# Fitting a nanobody to the strand and helix of a STAS domain protein

The nanobody covers a surface formed by an N-terminal strand and a nearby helix of its target, a STAS domain-containing protein from a Planctomycetota bacterium. This patch offers exposed backbone and hydrophobic side chains, with charged residues at its edges.

Target sequence: MKKTFSFAYTDNGQLEMRVAGKFTGHTARDGLELLQAVVEEGGKEIVLDLRETTSVDSLGIRVFDWIREQNGSLSVDIIPPVKGVSDDELAHIELAAS

Starting nanobody: EVQLLESGGGEVQPGGSLRLSCAASGFTLSNEIMSWYRQAPGKQREWVSTIILKTFTFYAESVKGRFTISRDNAKNTLYLQMSSLRAEDTAVYYCAKVVSFDIDTPEPGPNDYWGQGTLVTVKP

Numbering is sequential along each chain, not by an antibody scheme. Initially, the binder's CDR3 loop pairs with the backbone of target Phe5 and Phe7, CDR1 rests against the same strand, and CDR2 reaches the helix between target Leu34 and Glu41.

All structures and binding effects here come from computation, not from experiment. Each round makes swaps in the best binder so far, called the reference.

## Round 1: Ile103 to Val

Shortening this CDR3 side chain is predicted to boost binding, and Val103 enters the reference. Like isoleucine, valine hydrogen-bonds to the backbone of target Phe5 and packs against Phe5 and Phe7, so its contacts do not explain the gain.

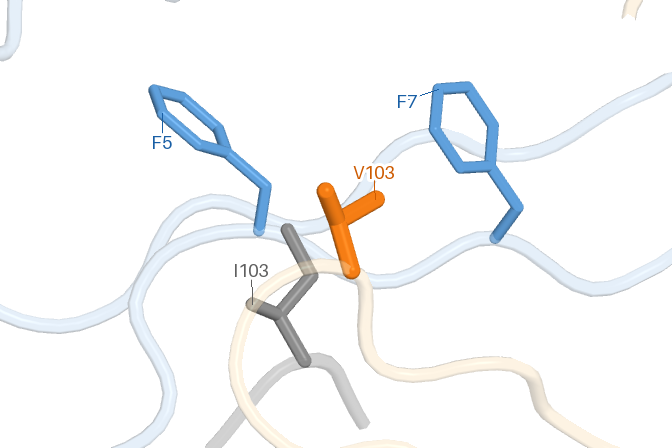
Ile103 to Val beside target Phe5 and Phe7, with the old side chain gray, the new one orange and target residues blue. Only one of the repeated predictions is pictured each time, with dashes for its possible hydrogen bonds; some don't hold up in repeat predictions, and the text doesn't count them.

## Round 2: Phe56 to Arg, Asp104 to Gln

These swaps are expected to reduce affinity. In CDR2, Phe56 lies against target Phe7, Ala37, Val38 and Glu41; arginine instead touches target Leu34 and forms a salt bridge with Glu33. Binder Gln104 keeps the hydrogen bond to target Thr4, so lost hydrophobic packing is a plausible cause.

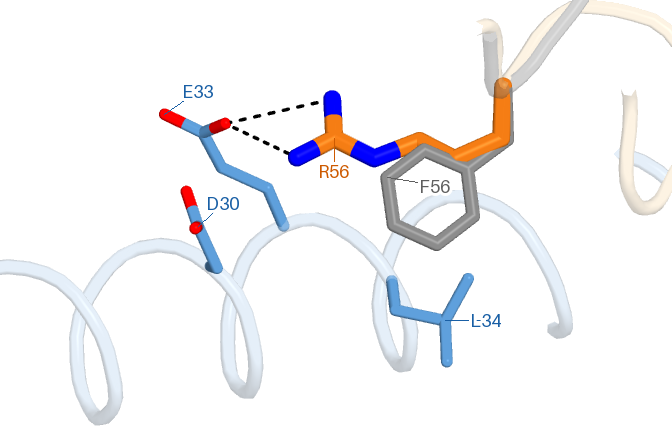
Phe56 to Arg near target Asp30, Glu33 and Leu34, with the old binder laid onto the new pose.

## Round 3: Ile33 to Val, Phe56 to Asn

By the model, this variant is less likely to bind. In CDR1, Val33 retains target Tyr9 but loses Phe7 and Ala8, while binder Asn56 trades the ring's packing for a backbone hydrogen bond to target Glu41. Either loss could matter.

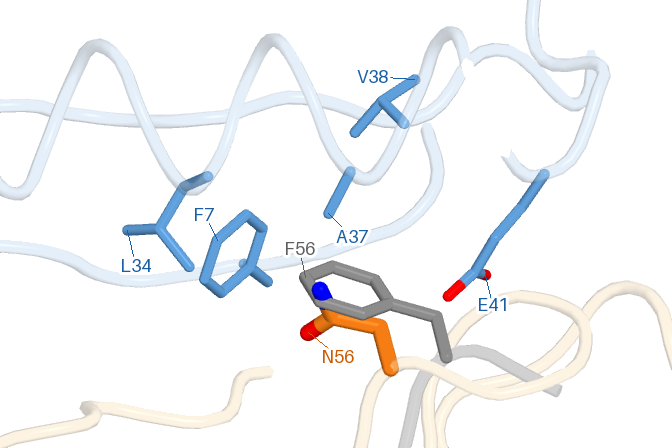
Phe56 to Asn among target Phe7, Ala37, Val38 and Glu41.

## Round 4: Leu53 to Phe, Phe56 to Ile

Predicted binding stays about level after these CDR2 swaps, and the reference stands. Binder Phe53 exchanges target Leu15 for Glu41, while binder Ile56 still covers target Ala37, Val38 and Glu41. Hydrophobic character may matter more at position 56 than an aromatic ring.

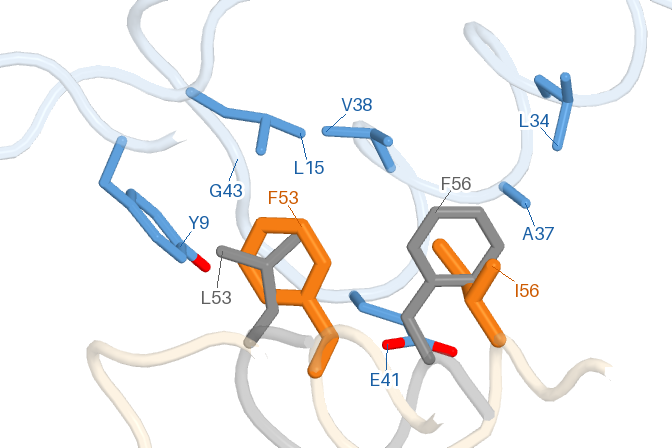
Leu53 to Phe and Phe56 to Ile near target Leu15, Ala37, Val38 and Glu41.

## Round 5: Ile33 to Met, Phe56 to Arg

The pair is predicted to destabilize the complex. Methionine preserves the contacts with target Phe7, Ala8 and Tyr9, while arginine again gives up broad packing to reach target Glu33 and Leu34. Its salt bridge seems poor compensation, although this swap is not tested alone.

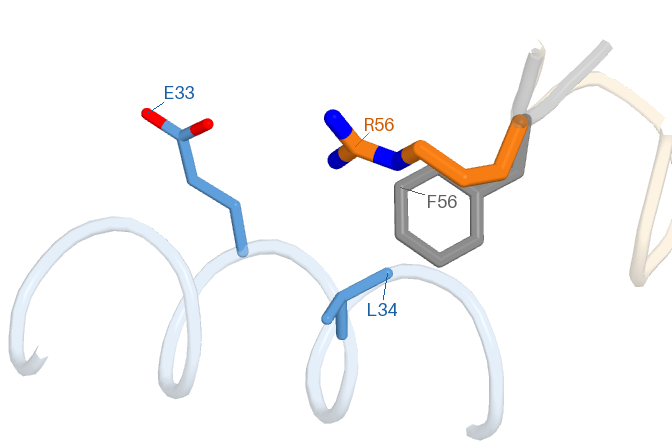
Phe56 to Arg beside target Glu33 and Leu34, with the old binder overlaid on the new pose.

## Round 6: Ile33 to Pro, Ser100 to Lys

Expected affinity hardly moves, and neither swap is kept. Proline holds only target Tyr9, losing Phe7 and Ala8. In CDR3, where serine merely grazes the strand, Lys100 packs against target Ser6 but approaches the positive Arg18. Gains and penalties may cancel.

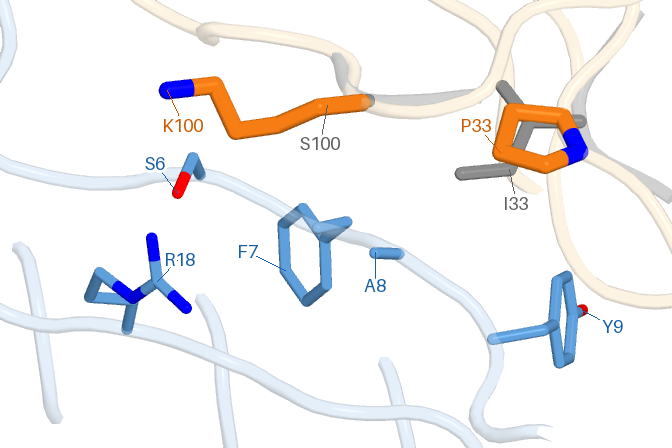
Ile33 to Pro and Ser100 to Lys with target Ser6 through Tyr9 and Arg18.

## Round 7: Ile52 to Pro, Phe101 to Arg

Together these are predicted to diminish binding sharply. The binder shifts, its CDR2 residue 52 loses target Leu15, and its residue 101 touches target Ala8 instead of pairing with the Phe7 backbone. Disturbed strand pairing is a likely cost, but either swap could trigger it.

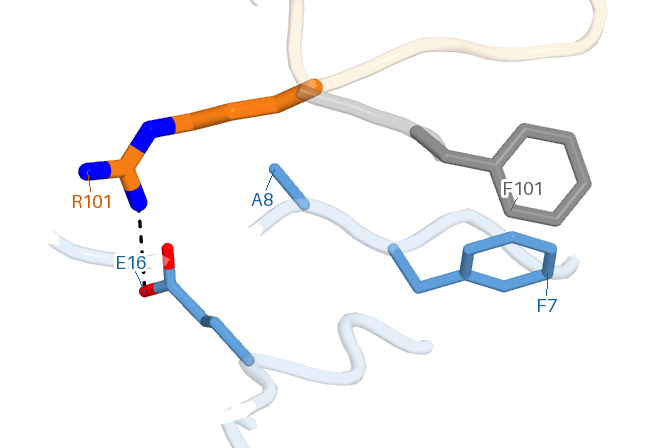
Phe101 to Arg near target Phe7, Ala8 and Glu16, with the old binder laid onto the new pose.

## Round 8: Val99 to Ala, Ser100 to Glu

These CDR3 swaps are expected to enhance affinity, and both join the reference. Position 99 has little contact before or after. Binder Glu100, unlike serine, packs against target Ser6 and Ala8 and forms salt bridges with Lys3 and Arg18. Matching these positive charges probably helps, though alanine may contribute.

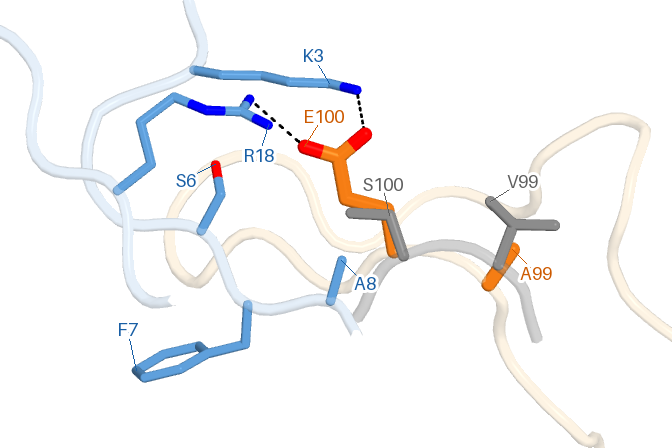
Val99 to Ala and Ser100 to Glu near target Lys3, Ser6, Ala8 and Arg18.

## Round 9: Val103 to Phe

This single swap is predicted to destabilize the complex greatly. The backbone bond and packing with target Phe5 survive, but binder Glu100 loses its bridge to target Lys3, and CDR2 sheds some contacts. The ring may be too bulky to fit without disturbing other parts of the interface.

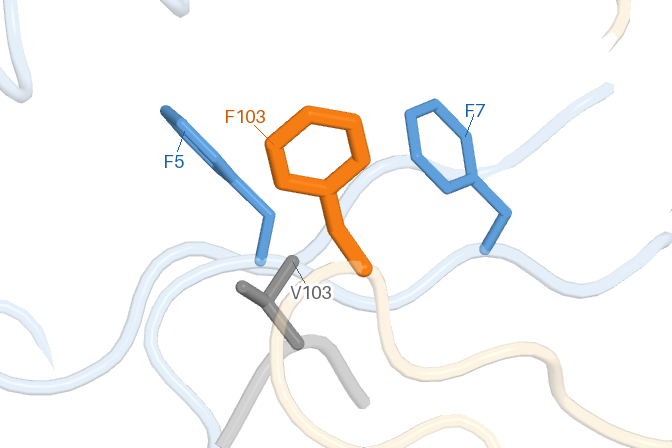
Val103 to Phe beside target Phe5 and Phe7.

## Round 10: Ile33 to Lys

With lysine here, the model finds the nanobody far less likely to bind. Isoleucine rests on target Phe7, Ala8 and Tyr9, where burying a charge would probably be costly. The variant cannot be placed reliably, so its contacts are unknown.

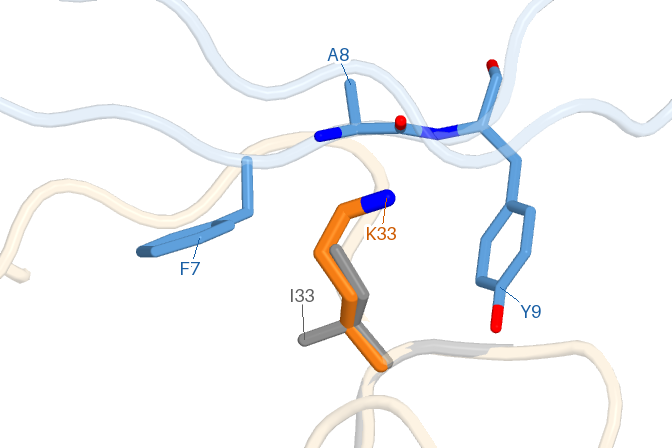
Ile33 to Lys near target Phe7, Ala8 and Tyr9, with the variant laid onto the earlier pose.

## Round 11: Glu32 to Asn, Asp104 to Tyr

Modelled stability is about the same, leaving the reference in place. In CDR1, either residue 32 only brushes target Tyr9. Binder Tyr104 replaces a hydrogen bond to target Thr4 with one to Asp30 and packs against Phe5, apparently an even trade.

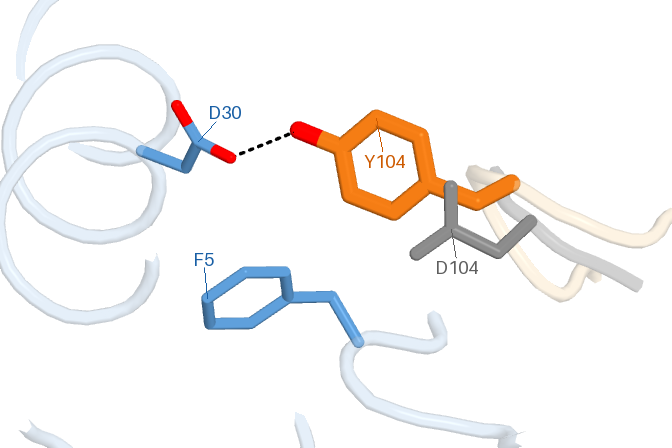
Asp104 to Tyr near target Phe5 and Asp30, with the old binder overlaid on the new pose.

## Round 12: Glu100 to Gly, Asp102 to Ile

Removing both CDR3 acids is predicted to diminish binding. Glycine forfeits the salt bridges to target Lys3 and Arg18. Isoleucine still touches target Lys3 and Ser6 but lacks aspartate's hydrogen bonds to Thr4, Phe5 and Ser6. The two effects cannot be separated here.

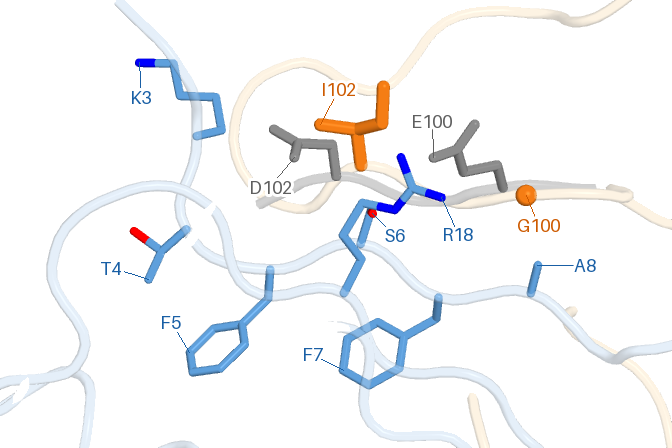
Glu100 to Gly and Asp102 to Ile with target Lys3 through Ala8 and Arg18.

## Round 13: Lys54 to Val

This CDR2 swap leaves predicted affinity essentially unchanged and is not kept. Both residues pack against target Glu41 and hydrogen-bond to it through their backbone, which needs no particular side chain.

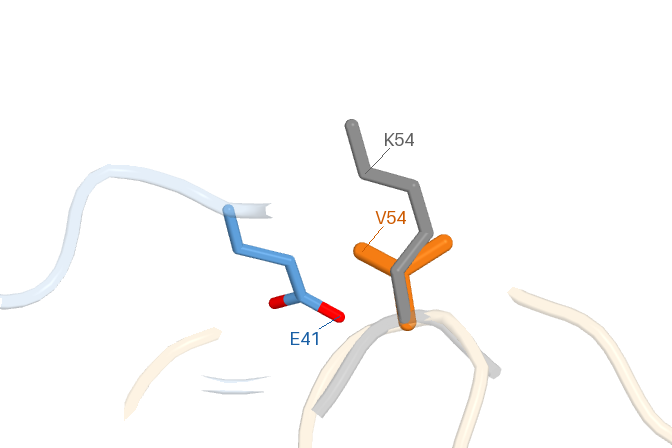
Lys54 to Val beside target Glu41.

## Round 14: Glu100 to Gly, Thr105 to Glu

Reduced affinity is expected from this CDR3 pair. Binder position 105 stays at the fringe, near target Lys3, while glycine again loses the bridges to target Lys3 and Arg18. With binder Asp102 retained this time, the case for Glu100 grows, though the added charge at 105 could also matter.

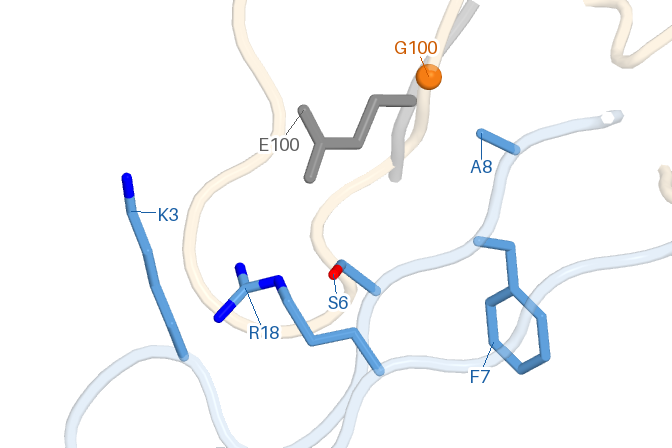
Glu100 to Gly near target Lys3, Ser6, Ala8 and Arg18.

## Round 15: Lys54 to Ala, Phe58 to Tyr

By the model, this CDR2 variant is about as likely to bind, so the reference holds. Alanine largely lets go of target Glu41, while tyrosine keeps target Phe7 and adds a hydrogen bond to Asp30. Elsewhere, new contacts with target Lys44 may offset hydrogen bonds lost by binder Asp102.

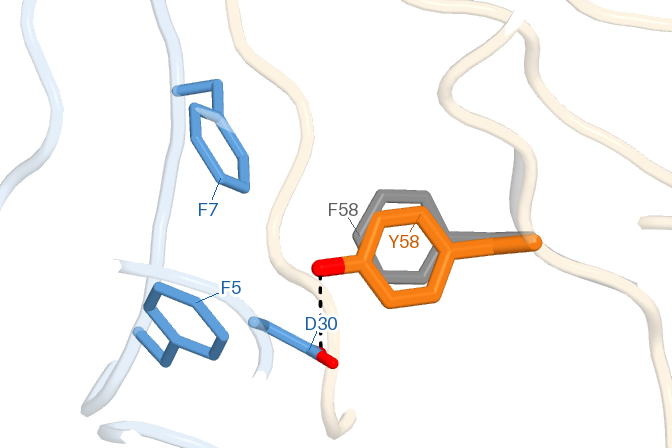
Phe58 to Tyr among target Phe5, Phe7 and Asp30.

## Round 16: Lys54 to Thr

No real change in binding is predicted, and lysine stays. Threonine keeps the backbone hydrogen bond to target Glu41 and adds one from its side chain. Such a bond may gain little when water can serve equally well.

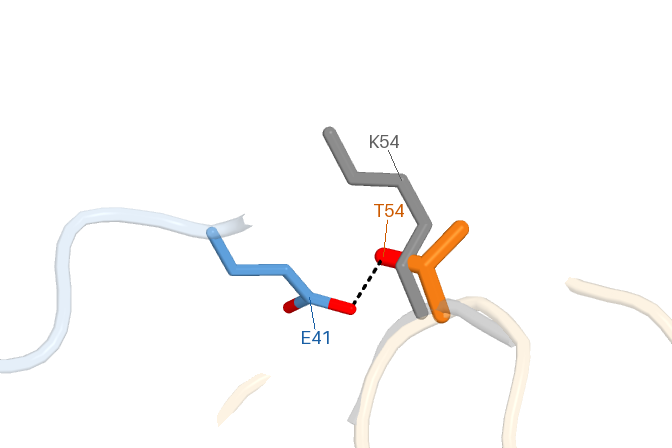
Lys54 to Thr beside target Glu41.

## Round 17: Leu53 to Phe, Thr105 to Gln

The model rates this combination less likely to bind. Binder Phe53 keeps target Leu15, Val38 and Glu41 but loses Leu34 and Ala37. In CDR3, Gln105 reaches target Met1, and binder Glu100 loses its bridge to target Lys3. Poorer helix packing may contribute, although Phe53 is tolerated in round 4's different setting.

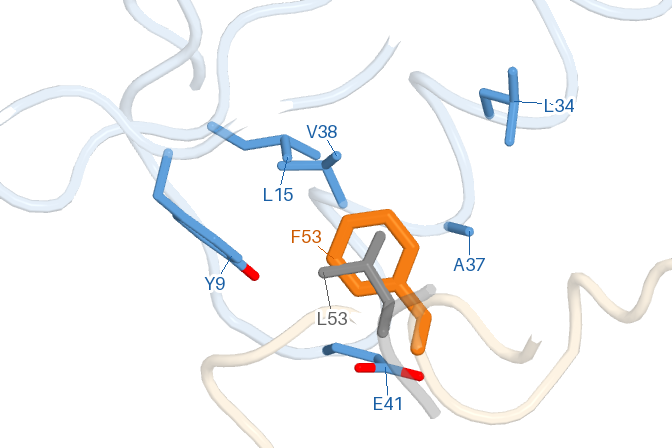
Leu53 to Phe among target Leu15, Leu34, Ala37, Val38 and Glu41.

## Round 18: Glu100 to Tyr, Phe101 to Tyr

These CDR3 tyrosines are predicted to destabilize the complex. Binder Tyr101 preserves the backbone pairing with target Phe7. Binder Tyr100 hydrogen-bonds to target Ser6 and Arg18 but makes no salt bridges, again suggesting that negative charge matters there.

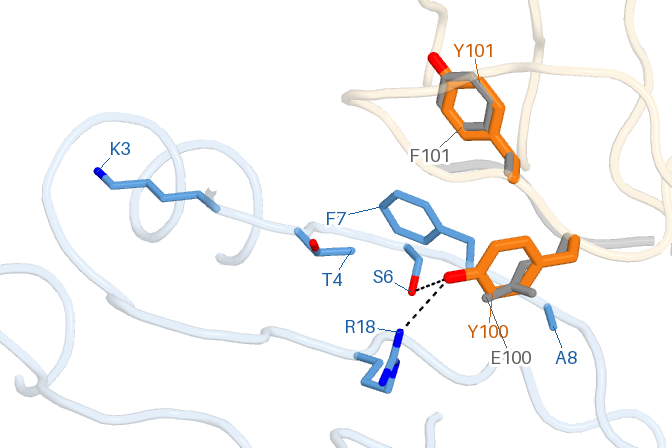
Glu100 to Tyr and Phe101 to Tyr near target Lys3, Ser6, Phe7 and Arg18.

## Round 19: Thr55 to Arg, Asp102 to Tyr

A boost in binding is predicted, and both swaps enter the reference. In CDR2, where threonine scarcely meets target Glu41, Arg55 bonds to it through its backbone. Binder Tyr102 loses aspartate's hydrogen bonds but stays against target Lys3 and Ser6. Binder Phe56 gains helix contacts as binder Leu53 loses some, and neither swap can be credited alone.

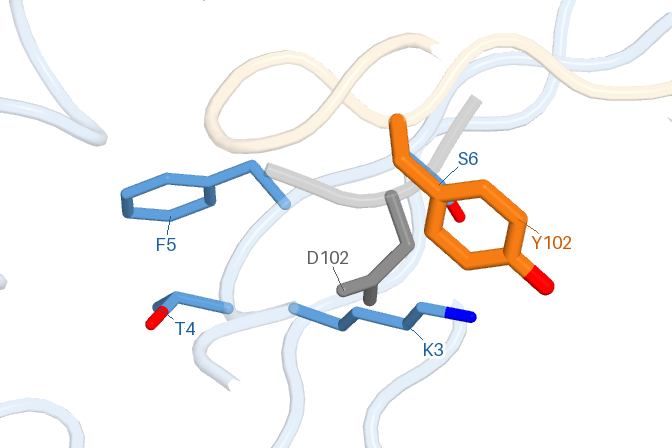
Asp102 to Tyr beside target Lys3, Thr4, Phe5 and Ser6.

## What this target wants from a binder

The best design comes from round 19: EVQLLESGGGEVQPGGSLRLSCAASGFTLSNEIMSWYRQAPGKQREWVSTIILKRFTFYAESVKGRFTISRDNAKNTLYLQMSSLRAEDTAVYYCAKVAEFYVDTPEPGPNDYWGQGTLVTVKP

It carries Thr55 to Arg, Val99 to Ala, Ser100 to Glu, Asp102 to Tyr and Ile103 to Val. Its interface is modelled with confidence, and it is predicted to bind far better than the starting nanobody.

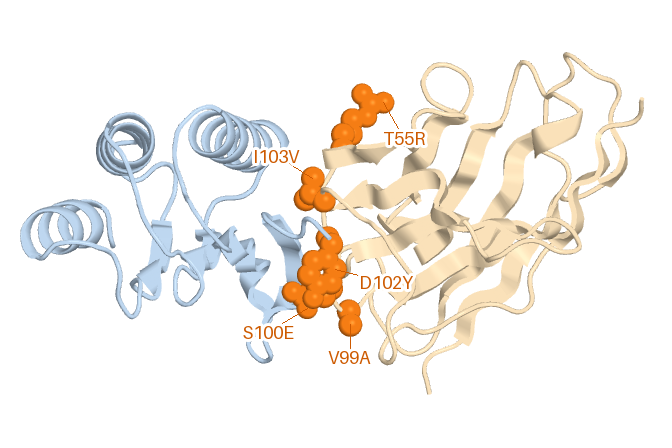
The final complex, with the target pale blue, the binder pale orange and side chains changed from the start as orange spheres.

The predictions favor a CDR3 whose residues 101 and 103 pair with the backbone of target Phe7 and Phe5, with compact valine at 103. They also favor glutamate at binder position 100, which ends up bridging to target Arg18 while binder Glu107 pairs with target Lys3. Hydrophobic side chains suit binder positions 33, 52, 53 and 56, covering the strand and helix. Binder position 54 tolerates several substitutions, and 102 need not be acidic, at least alongside Arg55.

The predictions argue most clearly against lysine at 33 and a bulky ring at 103. From paired swaps, they also disfavor polar residues at 56, removing the acid at 100, and combining proline at 52 with arginine at 101.